A lysine stood out at this site on bacterial ribosomal protein bL21: a positive charge on a patch of strands otherwise rich in glutamates. The binder facing it was a 122-residue nanobody. Every structure and binding outcome here was predicted from a computer model, not measured.

Target sequence: MYAVIETGGKQYRVEPGQVLVVEKLPGEPGEELTFQNLLMVVGDEGEPVVGTPYVPGAKALATVLGQERGKKILVFKYKPKSNYRRRQGHRQSQTRVRIDRIEL

Starting nanobody: QLQLVESGGGLVQPGGSLRLSCEASGFTFSTLDYGWYRQAPGKQRELVAFINRGGSTYYADSVKGRFTISRDNAKNTVYLQMNSLRPEDTAIYYCATDKPIDSRGPVGRRYWGKGTPVTVSS

Structure prediction before any mutation:
């Protein structure tokens, strides 16, 4: 079973046991969160349920593992001879979660 | 403060019935979905029954036809009617809801009650 979730303007294919790093969400390590915007859920028998745009009532349950800062300037590596002065300190607050299960 | 309080658990013989209640306080009850979960010793917590804000229900296969979830928005209470109880239904039963972190947010926070024990033994 897997799902496609949408959070922080991004889409993630997720399955039980998977760890994600997403845009900052509230919570201390060990707290439970639910993702409620599921674009699609594919069951263990391979039958998809597709949302319009979200599958009603479907949820992905997750446990917060920690809060962290993202890396600076990932795009910087792909710009040879780029201006170093454009290295502004943009750090995204991010949350690490483990997907525990998908409820349909 | 936000709180879910389960009641109605106890000791019952096989074939018997129990009605569990979950009273919610501090929530906007009618806007939320509710689930009953159970955890037997040494096992993972599992969803038993679920009811959405519109009254649609879902049941685990192991309880379908025996258990009925319902809600009373006027009393801020969710019920689980458990009939034809079996020893395998022995567990701590928990009520839960997911409260959205913001009004339209894709993310909710899971709230649990402290549980009510149910023992089915001959």
């Amino acid at each position: 079973m897997y799902a496609v979730i949408e959070t922080g303007g991004k889409q993630y294919r997720v399955e039980p046991g998977q760890v994600l790093v997403v845009e900052k969400l509230p919570g201390e390590p060990g707290e439970e969160l639910t993702f409620q915007n599921l674009l699609m859920v594919v069951g263990d028998e391979g039958e998809p349920v597709v949302g319009t745009p979200y599958v009603p009532g479907a949820k992905a349950l997750a446990t917060v593992l920690g809060q962290e800062r993202g890396k600076k300037i990932l795009v910087f590596k792909y710009k040879p001879k780029s201006n170093y002065r454009r290295r502004q300190g943009h750090r995204q607050s991010q949350t690490r979660v483990r997907i525990d299960r998908i409820e349909l | 403060q936000l709180q879910l309080v389960e009641s109605g658990g106890g000791l019952v013989q096989p074939g018997g019935s129990l009605r569990l209640s979950c009273e919610a306080s501090g929530f906007t009850f009618s806007t939320l979905d509710y689930g009953w979960y159970r955890q037997a010793p040494g096992k993972q917590r599992e969803l038993v029954a679920f009811i959405n804000r519109g009254g649609s229900t879902y049941y685990a296969d192991s309880v379908k036809g025996r258990f009925t979830i319902s809600r009373d928005n006027a009393k801020n209470t969710v019920y689980l009617q458990m009939n034809s109880l079996r020893p395998e239904d022995t567990a701590i039963y928990y009520c839960a809801t997911d409260k959205p972190i913001d009004s339209r947010g894709p993310v909710g926070r899971r709230y649990w009650g402290k549980g009510t024990p149910v023992t089915v033994s001959s």

Numbering runs sequentially along each chain, not by an antibody scheme. The target's lysine, K59, began in a salt bridge with binder D33 and another with binder D98. The binder's CDR3 loop paired backbone to backbone with target E32, T34 and Q36, laid V107 against target L25, L33 and F35, and reached target E31 and E103 with R109 and R110.

## Mutant 1: P106T and R109D

Introducing P106T and R109D into CDR3 lowered predicted affinity, so the starting sequence remained the working design. P106 had made a backbone hydrogen bond with target Q36, and R109 a salt bridge with target E31. The mutant could not be placed reliably. An aspartate facing E31 would plausibly be repelled, though neither substitution was tested alone.

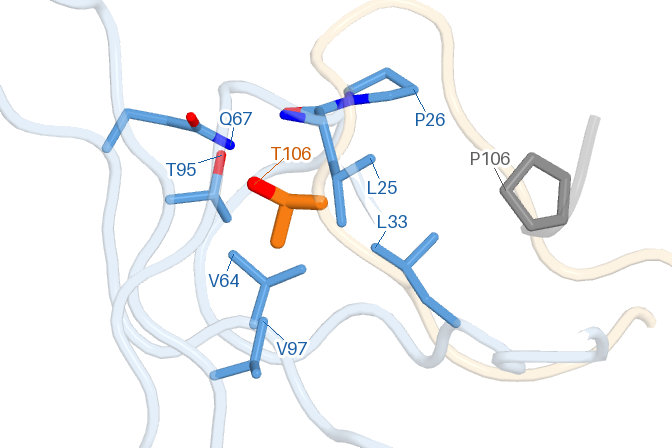
P106T laid onto the earlier pose, with the old side chain gray, the new one orange, and target residues including L25, P26 and L33 blue. Only one of the repeated predictions is pictured each time, with dashes for its possible hydrogen bonds; some don't hold up in repeat predictions, and the text doesn't count them.

## Mutant 2: R104D and G108A

With R104D and G108A, the binder was predicted to bind more tightly, and both were kept. Position 104 had no stable target contact before or after. A108 preserved the backbone pairing with target T34, giving up another hydrogen bond there but resting against Q36. Either that packing or the loop's altered charge could have helped.

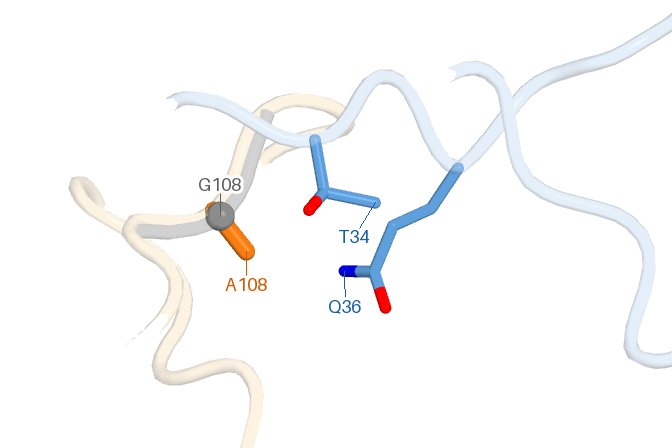
G108A beside target T34 and Q36.

## Mutant 3: R109K

R109K left modelled binding about equal to the working design's and was not adopted. Lysine maintained the salt bridge to target E31, suggesting that either positive side chain could serve in this setting.

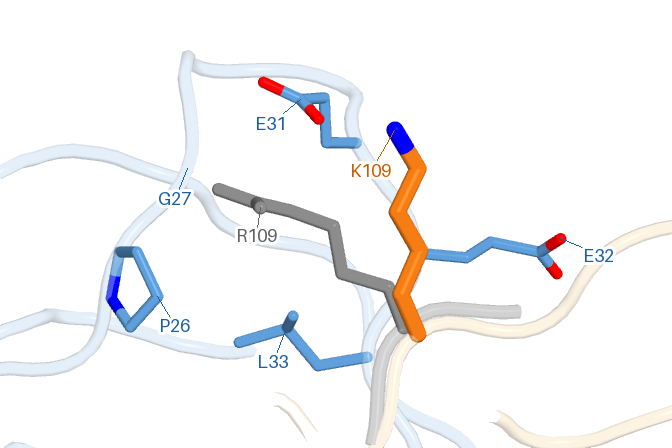
R109K with target E31, E32 and L33.

## Mutant 4: D98K

With D98K present, the binder's hold was expected to loosen sharply. The CDR3 aspartate had hydrogen-bonded to target T34 and paired with K59, whereas the mutant found no convincing placement. Putting one lysine against another probably turned attraction into repulsion.

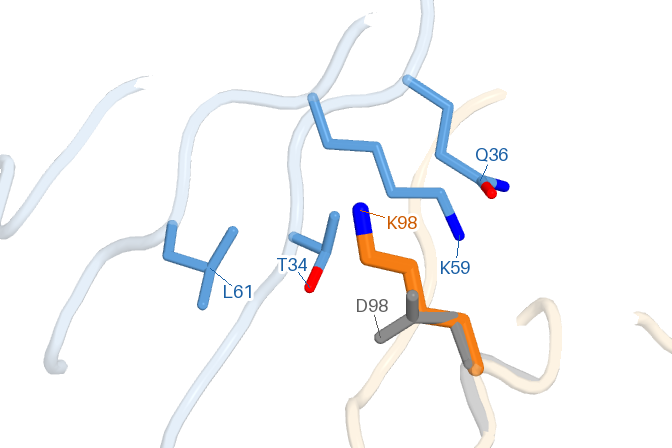
D98K laid onto the earlier pose, near target T34 and K59.

## Mutant 5: P106S

The computed verdict on P106S was a gain, and it joined the working design. Serine retained proline's contacts with target Q36 and N37 while adding packing and a hydrogen bond to T7, which a small polar side chain seems well suited to reach. Elsewhere, binder F50 met target G57 and binder G105 bonded to Q36, while framework W112 lost its bond to target E32.

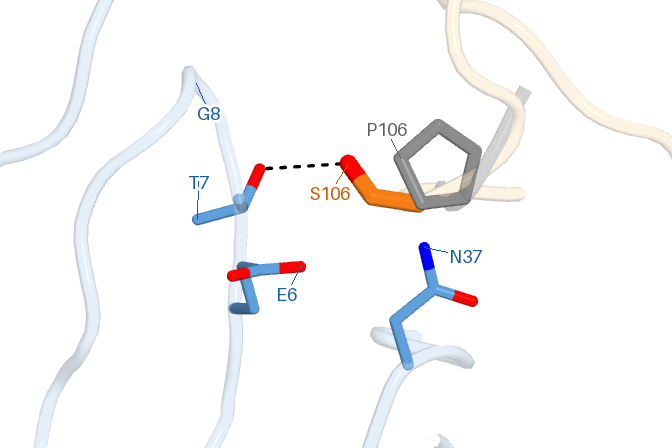
P106S with target T7, G8 and N37.

## Mutant 6: Y58N and A108G

The mutant carrying Y58N and A108G was predicted to be an equivalent binder, so neither was kept. CDR2 position 58 only grazed target P56 either way. Glycine traded the Q36 packing for its former hydrogen bond to target T34, perhaps an even exchange.

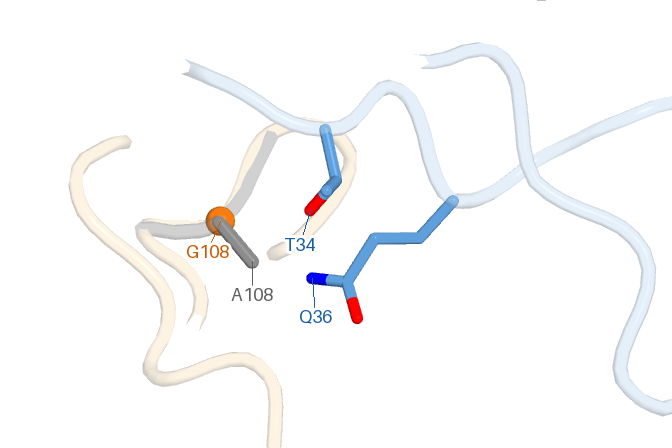
A108G beside target T34 and Q36.

## Mutant 7: Y58F

Introducing Y58F left predicted affinity essentially unchanged, and tyrosine stayed. Both rings made only glancing contact with target P56, so the hydroxyl appeared to contribute little.

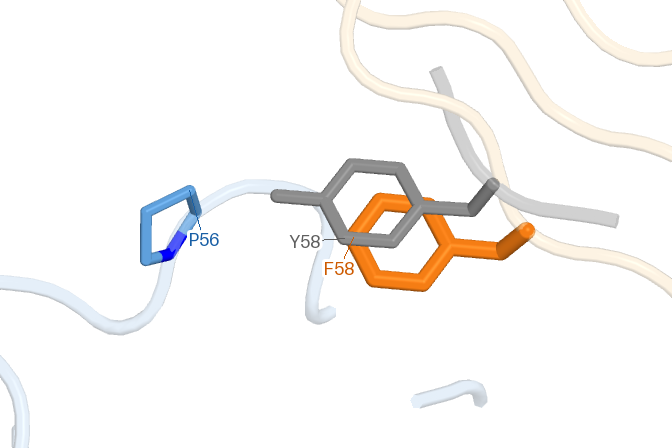
Y58F near target P56.

## Mutant 8: N52R and R110G

Together, N52R and R110G came out far looser in the prediction, with no dependable binding arrangement. N52 in CDR2 had merely brushed target P56, but R110 had lain against target L61 and formed a salt bridge with E103. Removing that side chain is a plausible cause, although the bulky new arginine may have contributed.

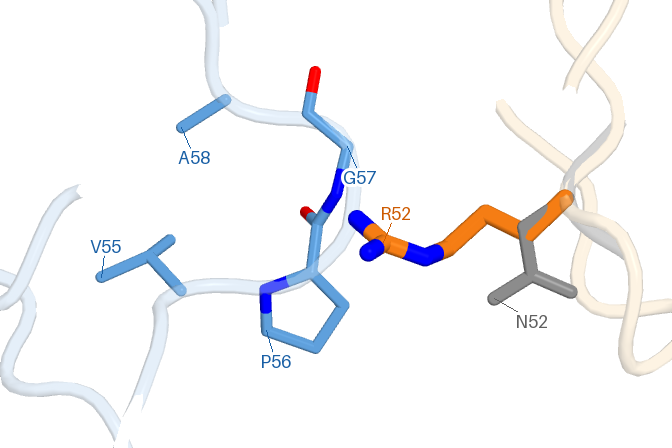
N52R laid onto the earlier pose, near target P56 and G57.

## Mutant 9: I101L and D104N

I101L and D104N made for a weaker predicted binder. Leucine still rested on target P26, while N104 lost aspartate's faint contact with target G8. Nearby, binder S106 lost its hydrogen bond and packing with T7, suggesting that the cost was passed along the loop.

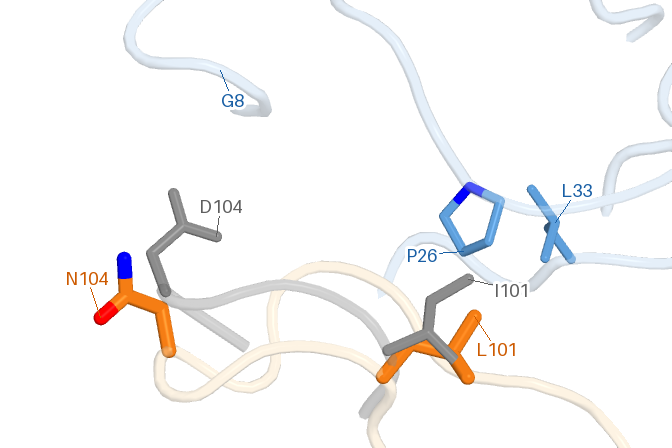
I101L and D104N with target G8, P26 and L33.

## Mutant 10: F50H

With F50H in CDR2, the modelled grip held about steady, and the working design kept phenylalanine. Histidine stayed against target G57 but no longer packed against K59, a contact that was apparently dispensable.

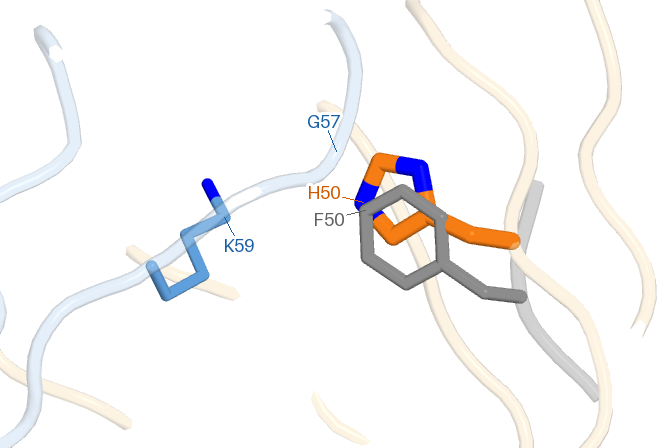
F50H beside target G57 and K59.

## Mutant 11: A108S and R109K

Pairing A108S with R109K brought a predicted loss. S108 added a hydrogen bond to target Q36, but binder G105 lost its own, binder D98 switched its bond from T34 to Q36, and K109 no longer held target E31. Since R109K alone had been tolerated in an earlier design, the serine or the combination may have unsettled this network.

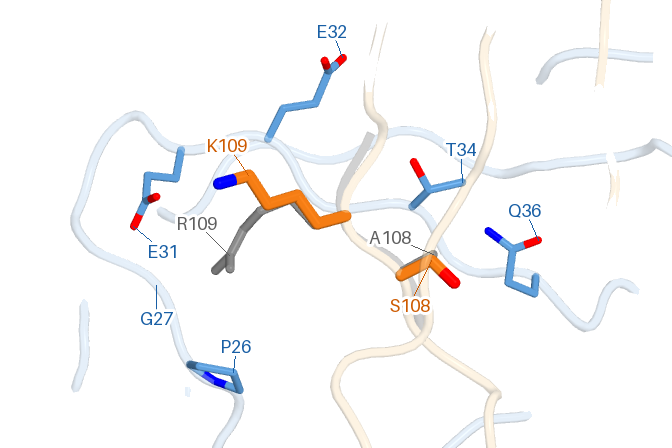
A108S and R109K with target E31, T34 and Q36.

## Mutant 12: P100H and S106Y

The P100H and S106Y mutant was modelled as a severely impaired binder. H100 made fuller contact with target Q36, while Y106 kept its backbone pairing but lost the contacts with target T7. Tyrosine may be too large to sit as serine did, and replacing P100 may also have changed the loop's shape.

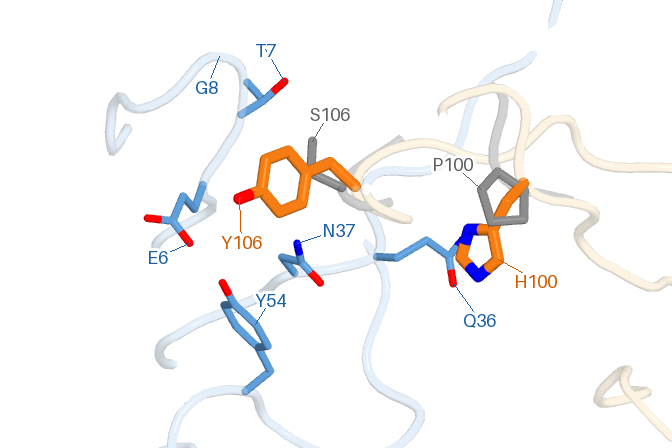
S106Y and P100H with target T7, Q36 and N37.

## Mutant 13: D98R and V107I

Introducing D98R and V107I greatly reduced predicted affinity and left the binder's placement uncertain. As with D98K, a positive charge replaced the partner of target K59. Isoleucine might also have crowded valine's seat on target L25, L33 and F35, but its effect could not be separated.

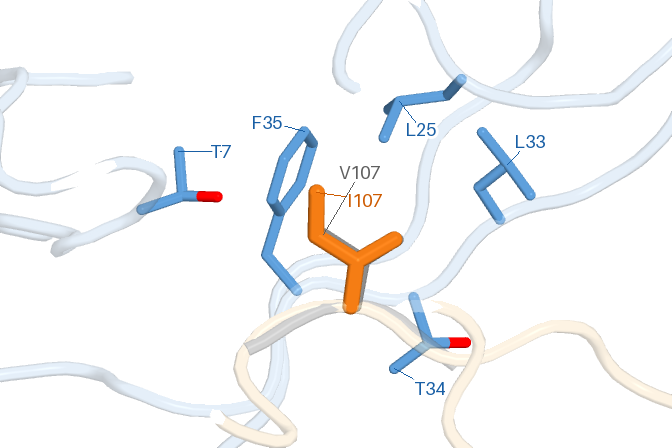
V107I with target L25, L33 and F35.

## Mutant 14: R110K

R110K was predicted to bind more loosely than the working design. Arginine had packed against target L61 and reached E103, despite the like charge of target R101 nearby. Lysine only skimmed the surface and lost the salt bridge, so arginine's reach and broad tip probably mattered beyond charge alone.

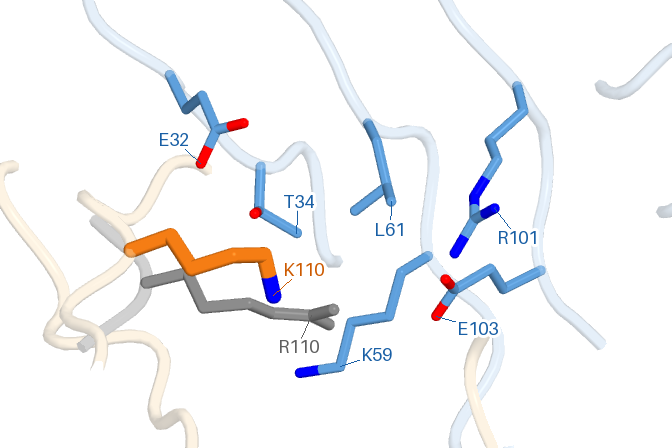
R110K with target L61, R101 and E103.

## Mutant 15: S106V and A108G

S106V and A108G rendered the binder less potent in the model. Valine still touched target T7 but had no hydroxyl to bond with it. The binder shifted, and its V107 came away from target L33. A108G had been tolerated alongside Y58N, which points tentatively to the change at 106.

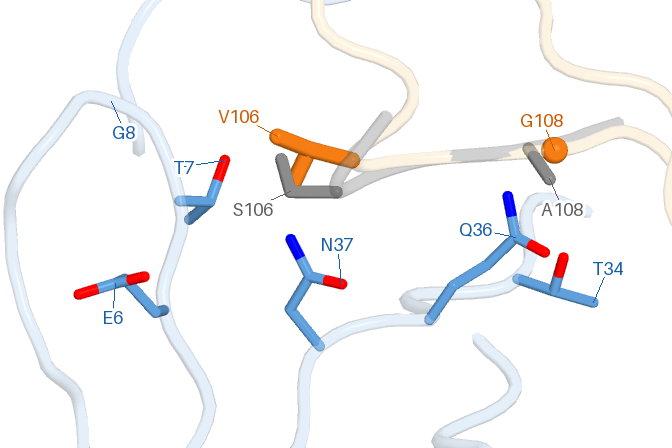
S106V and A108G with target T7, T34 and Q36.

## Mutant 16: N52E and D102N

With N52E and D102N in place, the hold was expected to tighten, and both were carried forward. E52 remained on the fringe of target P56, while N102 settled against target L25. Binder D104 gained a hydrogen bond to the target's G8 backbone, and framework Y37 lost its bond to E103. A neutral amide may sit more comfortably beside leucine than a charge would, though neither substitution was isolated.

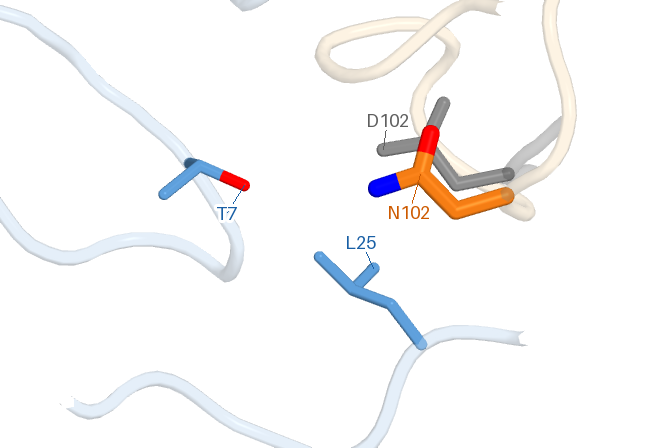
D102N with target T7 and L25.

## Mutant 17: D98T

D98T registered a predicted gain and entered the working design. Threonine gave up the salt bridge to target K59 but packed against that lysine, and hydrogen-bonded to Q36 instead of T34. Binder I101 also gained contact with target L33. Position 98 therefore seemed not to need a negative charge, even though both mutants with a positive one had fared badly.

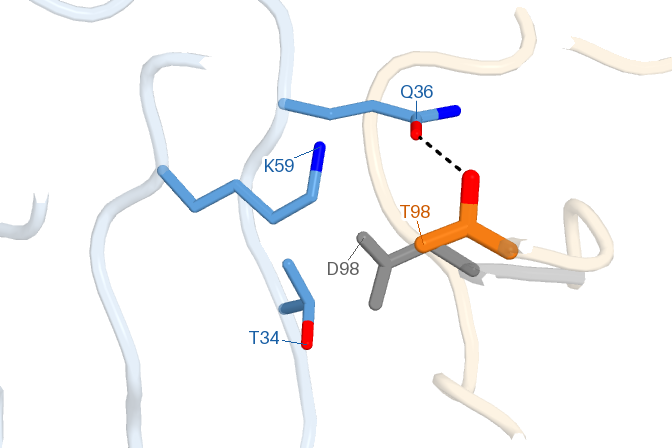
D98T with target T34, Q36 and K59.

## Mutant 18: F50W

The F50W mutant was predicted to be a poorer binder and was set aside. Phenylalanine had covered target P56 and G57, whereas tryptophan lay against G57 and K59. The larger ring may have fitted less well, but these contacts alone do not explain the loss.

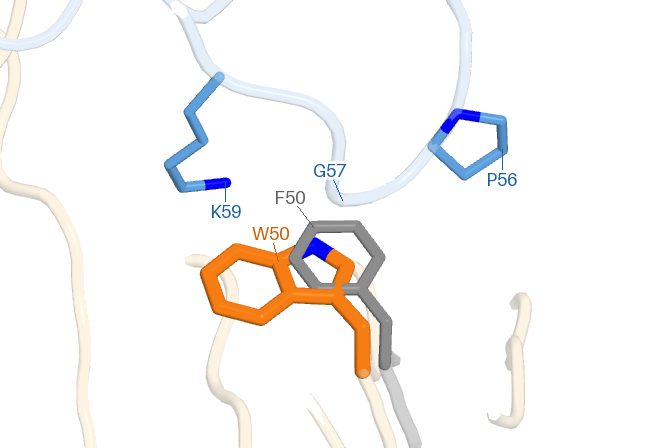
F50W with target P56, G57 and K59.

## The resulting design

The best design was mutant 17, carrying N52E, D98T, D102N, R104D, P106S and G108A. It was predicted to bind far better than the start, with a confidently modelled interface.

Final sequence: QLQLVESGGGLVQPGGSLRLSCEASGFTFSTLDYGWYRQAPGKQRELVAFIERGGSTYYADSVKGRFTISRDNAKNTVYLQMNSLRPEDTAIYYCATTKPINSDGSVARRYWGKGTPVTVSS

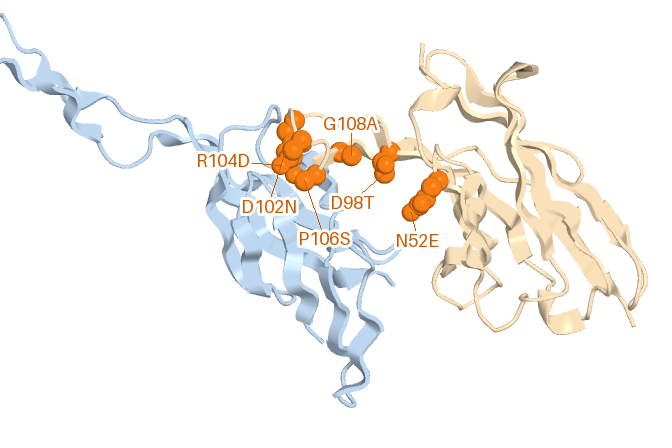
The whole final complex, with the target pale blue, the binder pale orange, and side chains that differ from the start as orange spheres.

## What this target wants

The predictions favored a CDR3 that paired its backbone with target T34 and Q36 and supplied closely fitted side chains. Binder position 106 did best as serine, small and able to hydrogen-bond to target T7. Position 98 did best as a compact, neutral threonine against target Q36 and K59. Position 110 called for arginine to reach target E103, and 109 for a positive charge facing E31, with arginine holding that contact more consistently.

Binder V107 and I101 covered the hydrophobic patch around target L33, with neutral N102 beside L25, although their individual contributions were not isolated. Alanine or glycine suited position 108. CDR2 was more forgiving, accepting histidine at 50 and phenylalanine at 58.

The predictions argued against a positive charge at 98, a shorter side chain at 110 and tryptophan at 50. Less directly, through paired substitutions, they also discouraged an acid at 109, serine at 108, and bulky or branched residues at 106.